Target, a multidrug transporter from Clostridia (possibly a single domain of it): MSVADNVKEADWRLFRSRLPIWQEAYMERLNREYIALLSGTGSASEKFWELEKRMREDKRRGGVVMRMSRSDMELNLLSLLSDGVISIADLDGFSEELREKLAFVLWGRGDWDHGDS

Starting design, an 81-residue minibinder: NKELEEARRKADEYSREAEKLLKRRGSLSDAERRKLYRLYMRLAEAKREIDELSGDDDVVYVWGPKGSGNEYRYYYLDEDQ

Predicted structure:
């Protein structure tokens, strides 16, 4: 009935084991971006407040903080894909049905993200 | 709580609309594919709203050594509660 109403136990176990690894890698990438921001052009105060803004926004993303339940797994995976925390290739080992559904839904972002009129 | 009930109602609505589109995934127009993605994003937002309003705290991950000052939340599994 819902978009995530039949979660396979194997997918759930894999998700739980993979998520911490994905989050650590994502935060490593964020840290590199923060270093680049602080090392770039601009006044000290401009960089300080831009960093504060970036971290405030970033810590709301599933790559940093995620509330988990079985019923939310599919939505959480899509959010990670949409945010660029993971790619479809990172779903290797998940069920084909889940991978295909997420790839299909993600396909719609292409036109959405560009804001075409 | 009226806000919580409204958030749950929106989540149910978005979920049902998304399922209708998924049943026809082989024949969706470009506009319908974009709508499907948007419905999923809005559903994710509604679910987060439900979690915040309900006060349930199932699982949150934040990485860092214990006691580092960077640890945000402790990991919990649904089946444990």
């Amino acid at each position: 009935m819902s978009v995530a109403d039949n979660v396979k136990e194997a997918d759930w176990r894999l998700f739980r084991s993979r998520l911490p690894i994905w989050q650590e890698a994502y935060m490593e990438r964020l840290n590199r971006e923060y270093i680049a921001l602080l090392s770039g052009t601009g006044s000290a105060s401009e960089k300080f407040w831009e960093l504060e803004k970036r971290m405030r926004e970033d810590k709301r993303r599933g790559g940093v903080v995620m509330r988990m339940s079985r019923s939310d797994m599919e939505l959480n995976l899509l959010s990670l894909l949409s945010d660029g925390v993971i790619s479809i290739a990172d779903l290797d080992g998940f069920s084909e049905e889940l991978r295909e559904k997420l790839a299909f839904v993600l396909w719609g972002r292409g036109d959405w993200d560009h804001g075409d009129s | 709580n009226k806000e919580l009930e409204e958030a749950r109602r929106k989540a149910d609505e978005y979920s049902r609309e998304a399922e209708k589109l998924l049943k026809r995934r082989g024949s969706l127009s470009d506009a319908e594919r974009r709508k499907l993605y948007r419905l999923y994003m809005r559903l994710a937002e509604a679910k987060r709203e439900i979690d915040e309003l309900s006060g349930d705290d199932d699982v949150v991950y934040v990485w860092g050594p214990k006691g580092s000052g960077n640890e945000y939340r402790y990991y919990y599994l649904d089946e444990d509660q």

The site is mostly helical. The binder's second helix lies along the target's Leu75, Leu78 and Ser82 and the stretch from Phe104 to Arg109, with its far end near the target's Asp72 and Arg67. Later parts of the binder reach the target's Arg16, Pro20, Gln23, Met27 and Met68. Every structure and effect described here is computed by modelling the complex, and none is measured. Substitutions are always in the binder, and each step is compared with the baseline, the best design up to that point.

The way I see it, the first step, L36I with Y37M and L43G, is a large loss for predicted binding. In the starting design, Leu36 rests against the target's Phe104 and Val105, and Leu43 against its Leu75. Tyr37 hydrogen-bonds to the target's Ser82 while covering Val105, Leu106, Gly108 and Arg109. The variant cannot be placed reliably on the target. Losing the ring could be responsible, as could putting a flexible glycine in a helix.

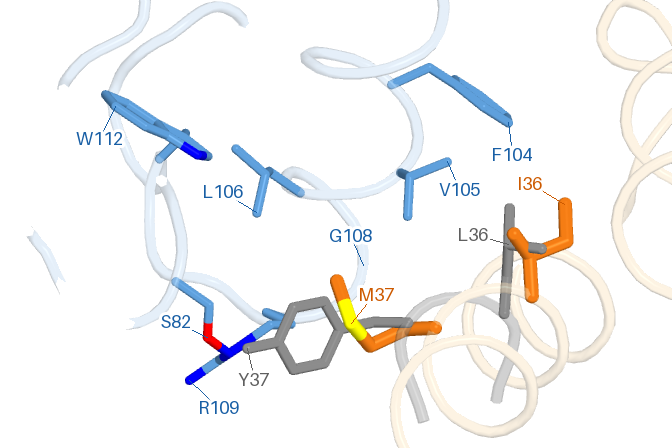
Y37M and L36I near the target's Ser82, Phe104 and Val105, with old side chains gray, new ones orange and target residues blue. Only one of the repeated predictions is pictured each time, with dashes for its possible hydrogen bonds; the text goes by what most predictions agree on, which may be fewer bonds.

R33F, Y72V and L77K on the binder: predicted binding down against the baseline. Phe33 meets the target's Phe104 and Trp107, just as Arg33 does, and position 72 has no lasting contact either way. Lys77 gives up leucine's contact with the target's Arg16. A positive charge may be unwelcome there, but the cause is not isolated.

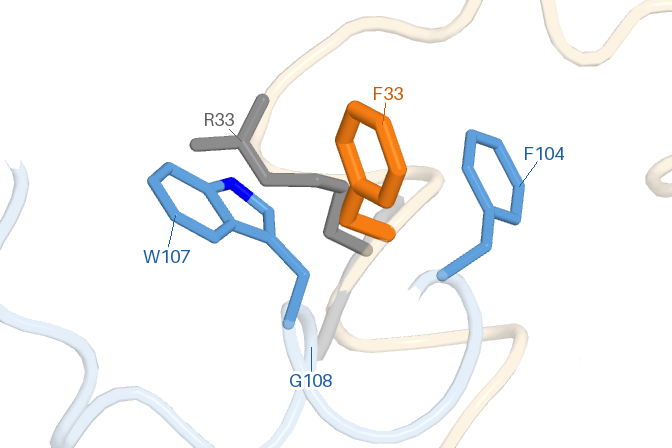
R33F with the target's Phe104, Trp107 and Gly108.

L77F leaves the design an equally good binder in the prediction. Leu77 lies against the target's Arg16, whereas the phenylalanine only grazes Trp12, Arg16 and Met68. The binder's Trp63 also loses the target's Met27. Close packing at this loop position appears to matter little.

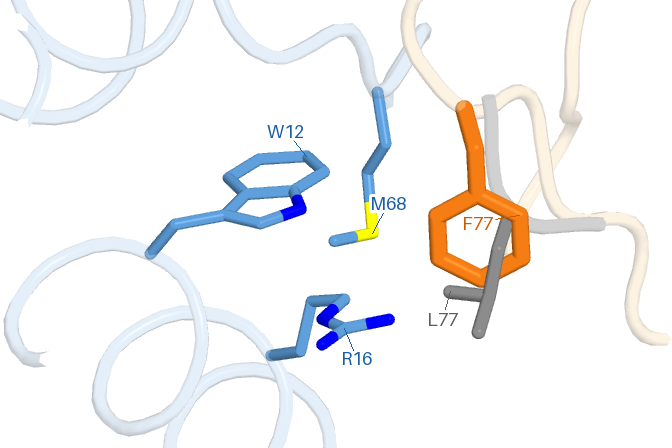
L77F with the target's Trp12, Arg16 and Met68.

Relative to the baseline, E79D is predicted to be neutral for binding the target. Glu79 only brushes the target's Arg16, and the shorter aspartate keeps the charge but makes no lasting contact. The binder's Trp63 slips off the target's Gln23 at no evident cost.

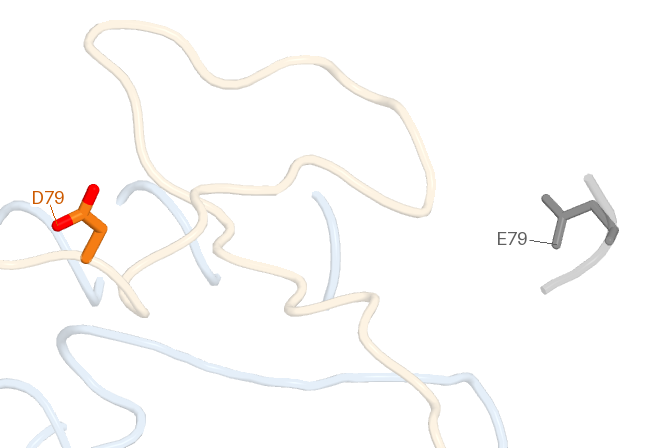
E79D, with the old binder laid onto the new pose and no target residue close enough to draw.

The predicted affinity of the E19I, Y37N, D51Y variant decreases. Ile19 exchanges a faint contact with the target's Lys101 for one with its Val3. Asn37 hydrogen-bonds to the backbone of the target's Val105 and still meets Gly108 and Arg109, but loses Ser82 and Leu106. Tyr51 stays against the target's Arg67 without aspartate's salt bridge. A new salt bridge from the binder's Glu52 to the target's Arg60 does not make up the difference. Reduced coverage at 37 is one plausible cause.

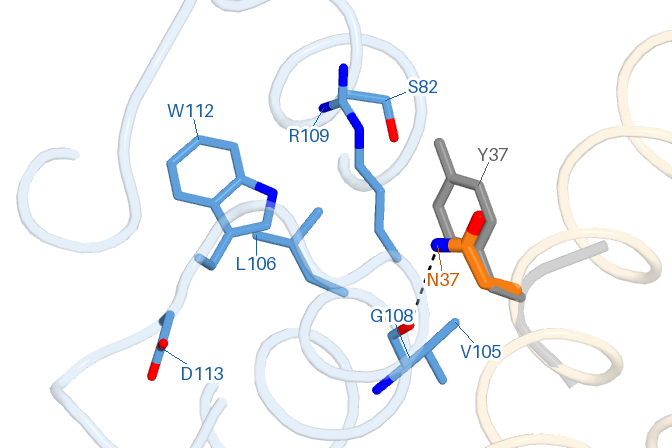
Y37N with the target's Ser82, Val105, Leu106, Gly108 and Arg109.

With L22Q, R34L and M41H, the modelled complex seems far more loosely bound. In the baseline, Leu22 leans on the target's Lys101, Arg34 skims its Gly108 and Met41 covers its Leu78. No dependable arrangement emerges for the variant. I suspect the polar replacements at 22 and 41, since both remove hydrophobic contact surface.

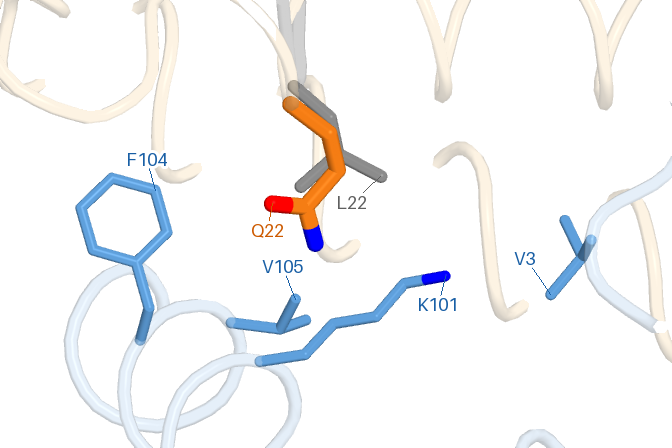
L22Q with the target's Lys101, Phe104 and Val105.

I read E19V, L28E and Y37A together as a large loss for predicted binding. The model finds no convincing way to dock this variant. Glu19 has little contact to lose, but Glu28 puts a charge where leucine meets the target's Phe104, and Ala37 removes the ring that spans its Ser82, Val105 and Leu106. Either change could undermine this hydrophobic part of the interface.

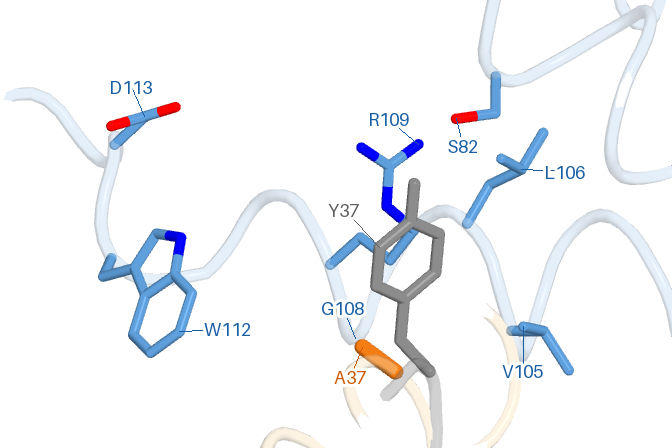
Y37A with the target's Ser82, Val105, Leu106, Gly108 and Arg109.

R34K, Y37Q and D56F on the binder: computed binding falls below the baseline. Gln37 replaces tyrosine's broad coverage with a hydrogen bond to the backbone of the target's Leu106. Lys34 loses the light touch on the target's Gly108, and Phe56 only grazes its Arg67, where Asp56 makes a backbone hydrogen bond. The binder shifts, gaining some contacts but pulling Arg33 off the target's Trp107 and Met41 off its Leu78. Again, a polar bond at 37 seems a poor trade for a ring.

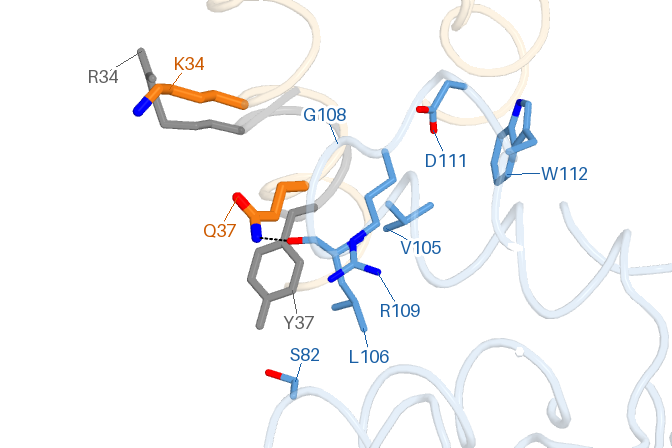
Y37Q and R34K with the target's Ser82, Val105, Leu106 and Gly108.

D51H leaves the binder's predicted strength about where it is. Asp51 forms a salt bridge with the target's Arg67 but also sits near its like-charged Asp72. Histidine makes only glancing contact with both. Losing an attraction and a repulsion together may roughly cancel.

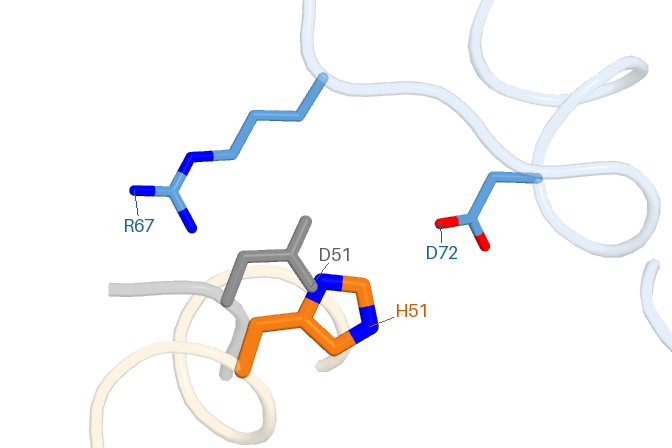
D51H with the target's Arg67 and Asp72.

Y75V is likely neutral for modelled binding, relative to the baseline. Tyr75 rests on the target's Arg16, which the smaller valine does not hold, and the binder's Trp63 loses the target's Gln23 and Met27. That these contacts can go suggests this flank contributes little.

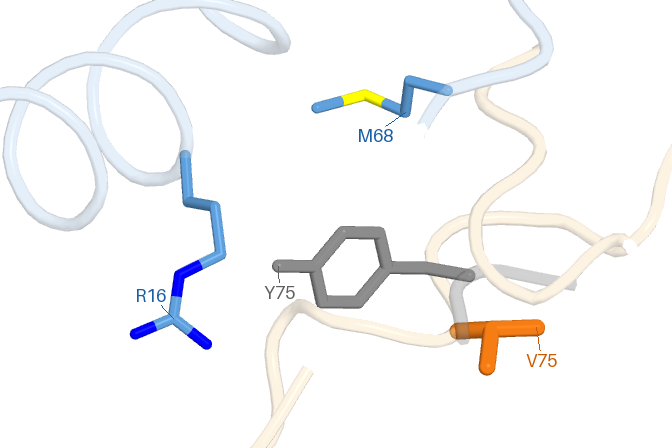
Y75V with the target's Arg16 and Met68.

The Y40W variant's computed affinity for the target decreases. Tyr40 sits among the target's Leu75, Leu78 and Val105. Tryptophan keeps the last two, loses Leu75 and reaches Glu74, Lys101 and Leu102. With only one substitution, the loss belongs to this position. I infer that the bulkier ring fits less well despite its wider reach.

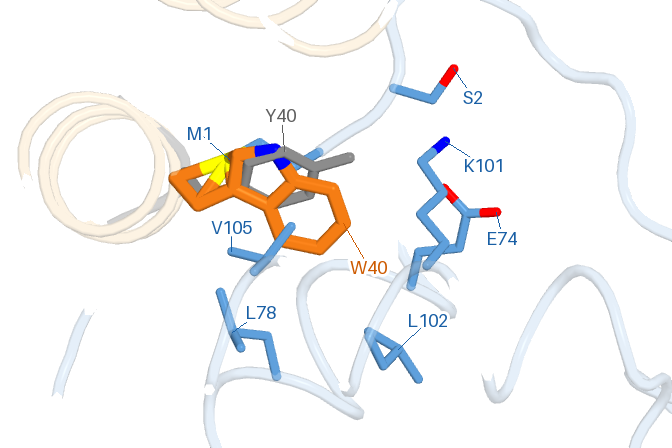
Y40W with the target's Glu74, Leu78, Lys101, Leu102 and Val105.

With Y37Q, D58L and Y75E, the predicted complex seems much more loosely bound, and its geometry is too uncertain to read. Tyr37's ring is gone again. Leu58 replaces an aspartate that skirts the target's Arg67, Met68 and Ser69, and Glu75 replaces the ring against its Arg16. The drop exceeds that of the earlier Gln37 variant, so the accompanying substitutions probably matter too.

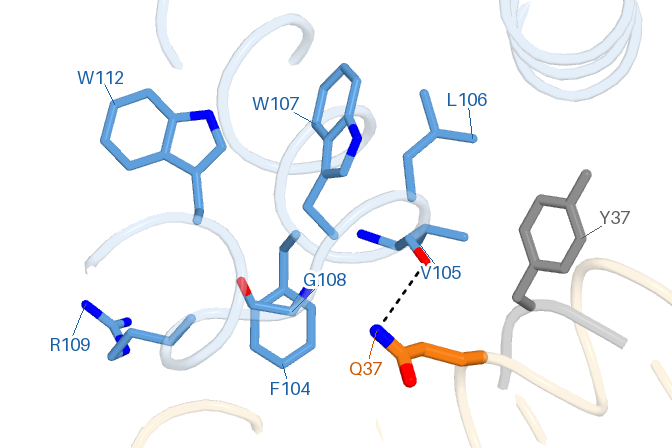
Y37Q with the target's Val105, Leu106, Gly108 and Arg109.

To my eye, Y61L, Y72S and D78W amount to a non-event for predicted binding. Tyr61 lightly touches the target's Met66, and leucine is similarly tentative against Val65, Met66 and Met68. Binder positions 72 and 78 have no lasting contact before or after, which probably explains why such different side chains are tolerated.

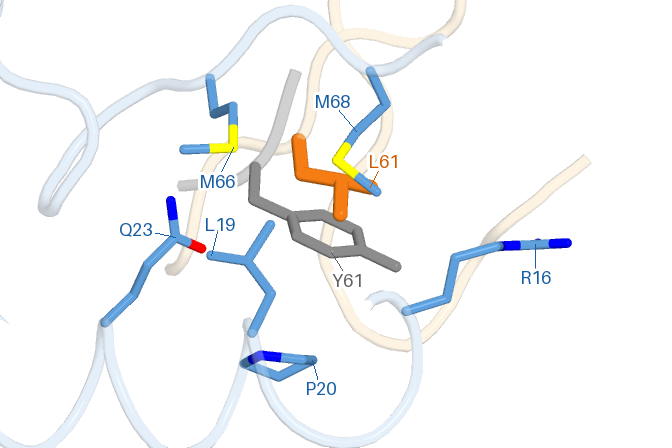
Y61L with the target's Met66 and Met68.

L28Q, Y40W and D56Q on the binder: modelled binding down from the baseline. Gln28 keeps leucine's contact with the target's Phe104, and Gln56 still hydrogen-bonds to its Arg67. The binder shifts, and Trp40 now retains the target's Leu75, Leu78 and Val105 while adding Glu74 and Leu102. Both Trp40 variants fall short, so awkward bulk is a more consistent explanation than losing Leu75.

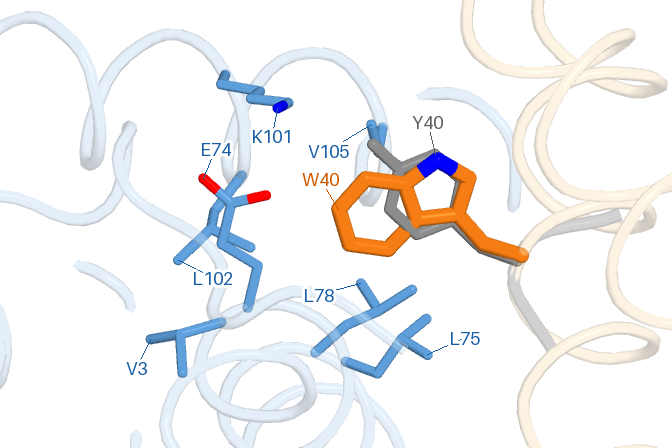
Y40W with the target's Glu74, Leu75, Leu78, Leu102 and Val105.

L22M, Y37F and V59K leave the design a stronger binder in the prediction. Met22 keeps leucine's contact with the target's Lys101 and extends to its Phe104. Phe37 cannot hydrogen-bond to the target's Ser82 but still lies against it, along with Val105, Leu106, Gly108 and Arg109, so the hydroxyl appears dispensable. Lys59 gives up valine's contact with the target's Met68. As the binder resettles, its Val60 meets the target's Arg67 and its Leu36 leaves the target's Val105. No single substitution can take the credit, and all three carry forward as the new baseline.

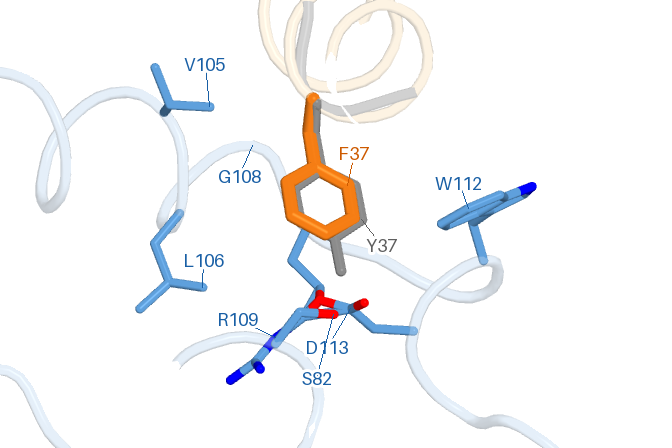
Y37F with the target's Ser82, Val105, Leu106, Gly108 and Arg109.

Against this baseline, E19M, F37Q and L77D are predicted to be strongly detrimental to binding. Gln37 only brushes the target's Val105 and Leu106, abandoning the rest of phenylalanine's patch. Met19 goes from skimming the target's Ser2 to resting on its Met1 and Val3. Asp77 loses the contact that Leu77 now makes with the target's Val65. The binder moves, and its Met22 comes off the target's Phe104. The missing ring is again my main suspect.

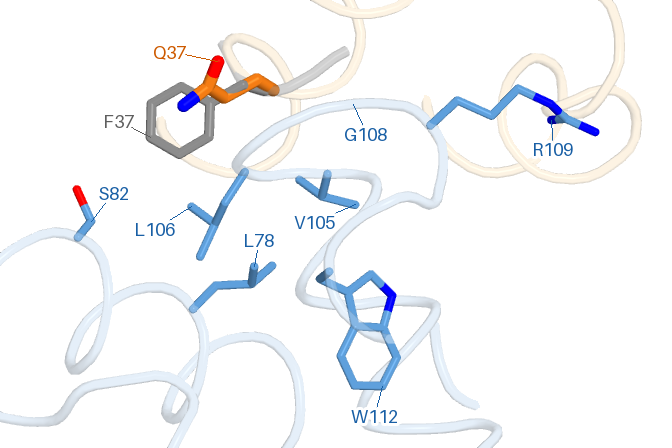
F37Q with the target's Ser82, Val105, Leu106, Gly108 and Arg109.

The S68T variant's predicted affinity is maintained. Neither serine nor threonine engages the target from this loop. The binder does shift, so that Asp51 and Asp56 form salt bridges with the target's Arg67 while Val60 leaves it. Extra charge pairing at this edge brings no net gain, and the substitution is not kept.

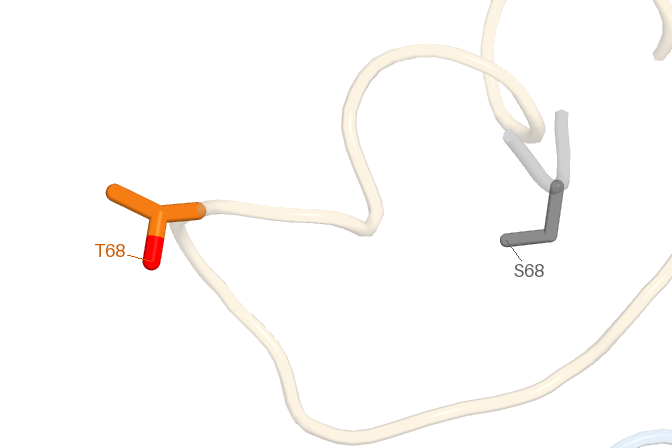
S68T, with the old binder laid onto the new pose and no target residue near enough to show.

With R34I, the modelled complex seems more tightly bound. Like arginine, isoleucine only skims the target's Gly108, so its own contacts do not explain the gain. The binder shifts, bringing Asp30 against the target's Trp107 and Ala44 against its Leu75, while Arg33 gains a hydrogen bond to the backbone of the target's Phe104. The binder's Asp51 also moves clear of the target's Asp72. Removing a long, charged side chain may let the helix seat better. This substitution is kept.

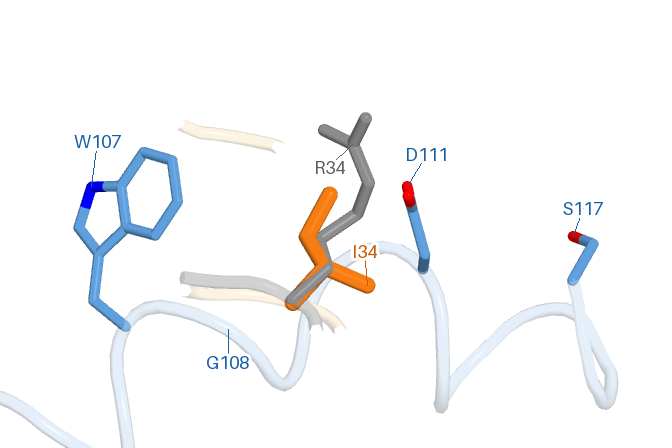
R34I with the target's Trp107 and Gly108.

The best design overall carries L22M, R34I, Y37F and V59K. It is predicted to bind far better than the starting design, and its interface is modelled with confidence.

Final design: NKELEEARRKADEYSREAEKLMKRRGSLSDAERIKLFRLYMRLAEAKREIDELSGDDDKVYVWGPKGSGNEYRYYYLDEDQ

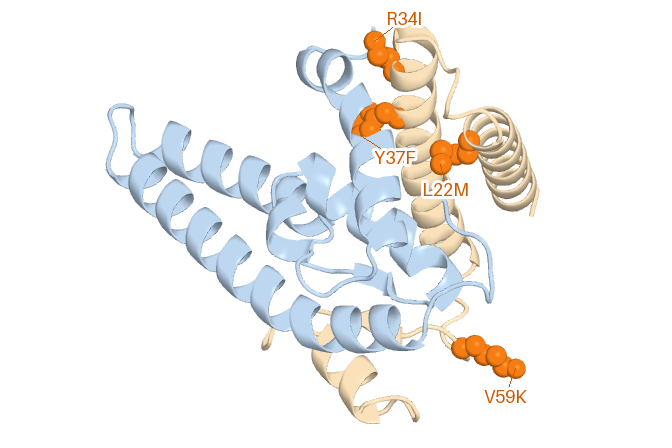
The whole final complex, with the target pale blue, the binder pale orange and side chains that differ from the start as orange spheres.

The predictions favor a binder whose second helix covers the target's hydrophobic surface around Leu75, Leu78, Phe104 and Val105. Binder position 37 appears to need an aromatic ring, and phenylalanine serves without a hydroxyl. Every variant lacking that ring fares worse, though each also carries other substitutions. Position 40 favors tyrosine over tryptophan, and position 34 favors isoleucine over arginine, both on the evidence of single substitutions.

Around the target's Phe104, the best model places the binder's Met22, Arg25, Leu28, Arg33 and Leu36. The binder's Met41, Leu43 and Ala44 cover the target's leucines. Keeping the nonpolar members of these groups nonpolar is the safer reading, although none is tested alone. Salt bridges from the binder's Lys47, Asp51 and Glu52 to the target's Asp72, Arg67 and Arg60, respectively, line the edge, but the one from Asp51 appears replaceable. Binder positions 61, 68, 72, 75 and 77 to 79 each accept some substitution with little predicted effect. What the predictions argue against is a small or polar side chain at 37, extra bulk at 40, and trading central hydrophobic coverage for polar contacts at the rim.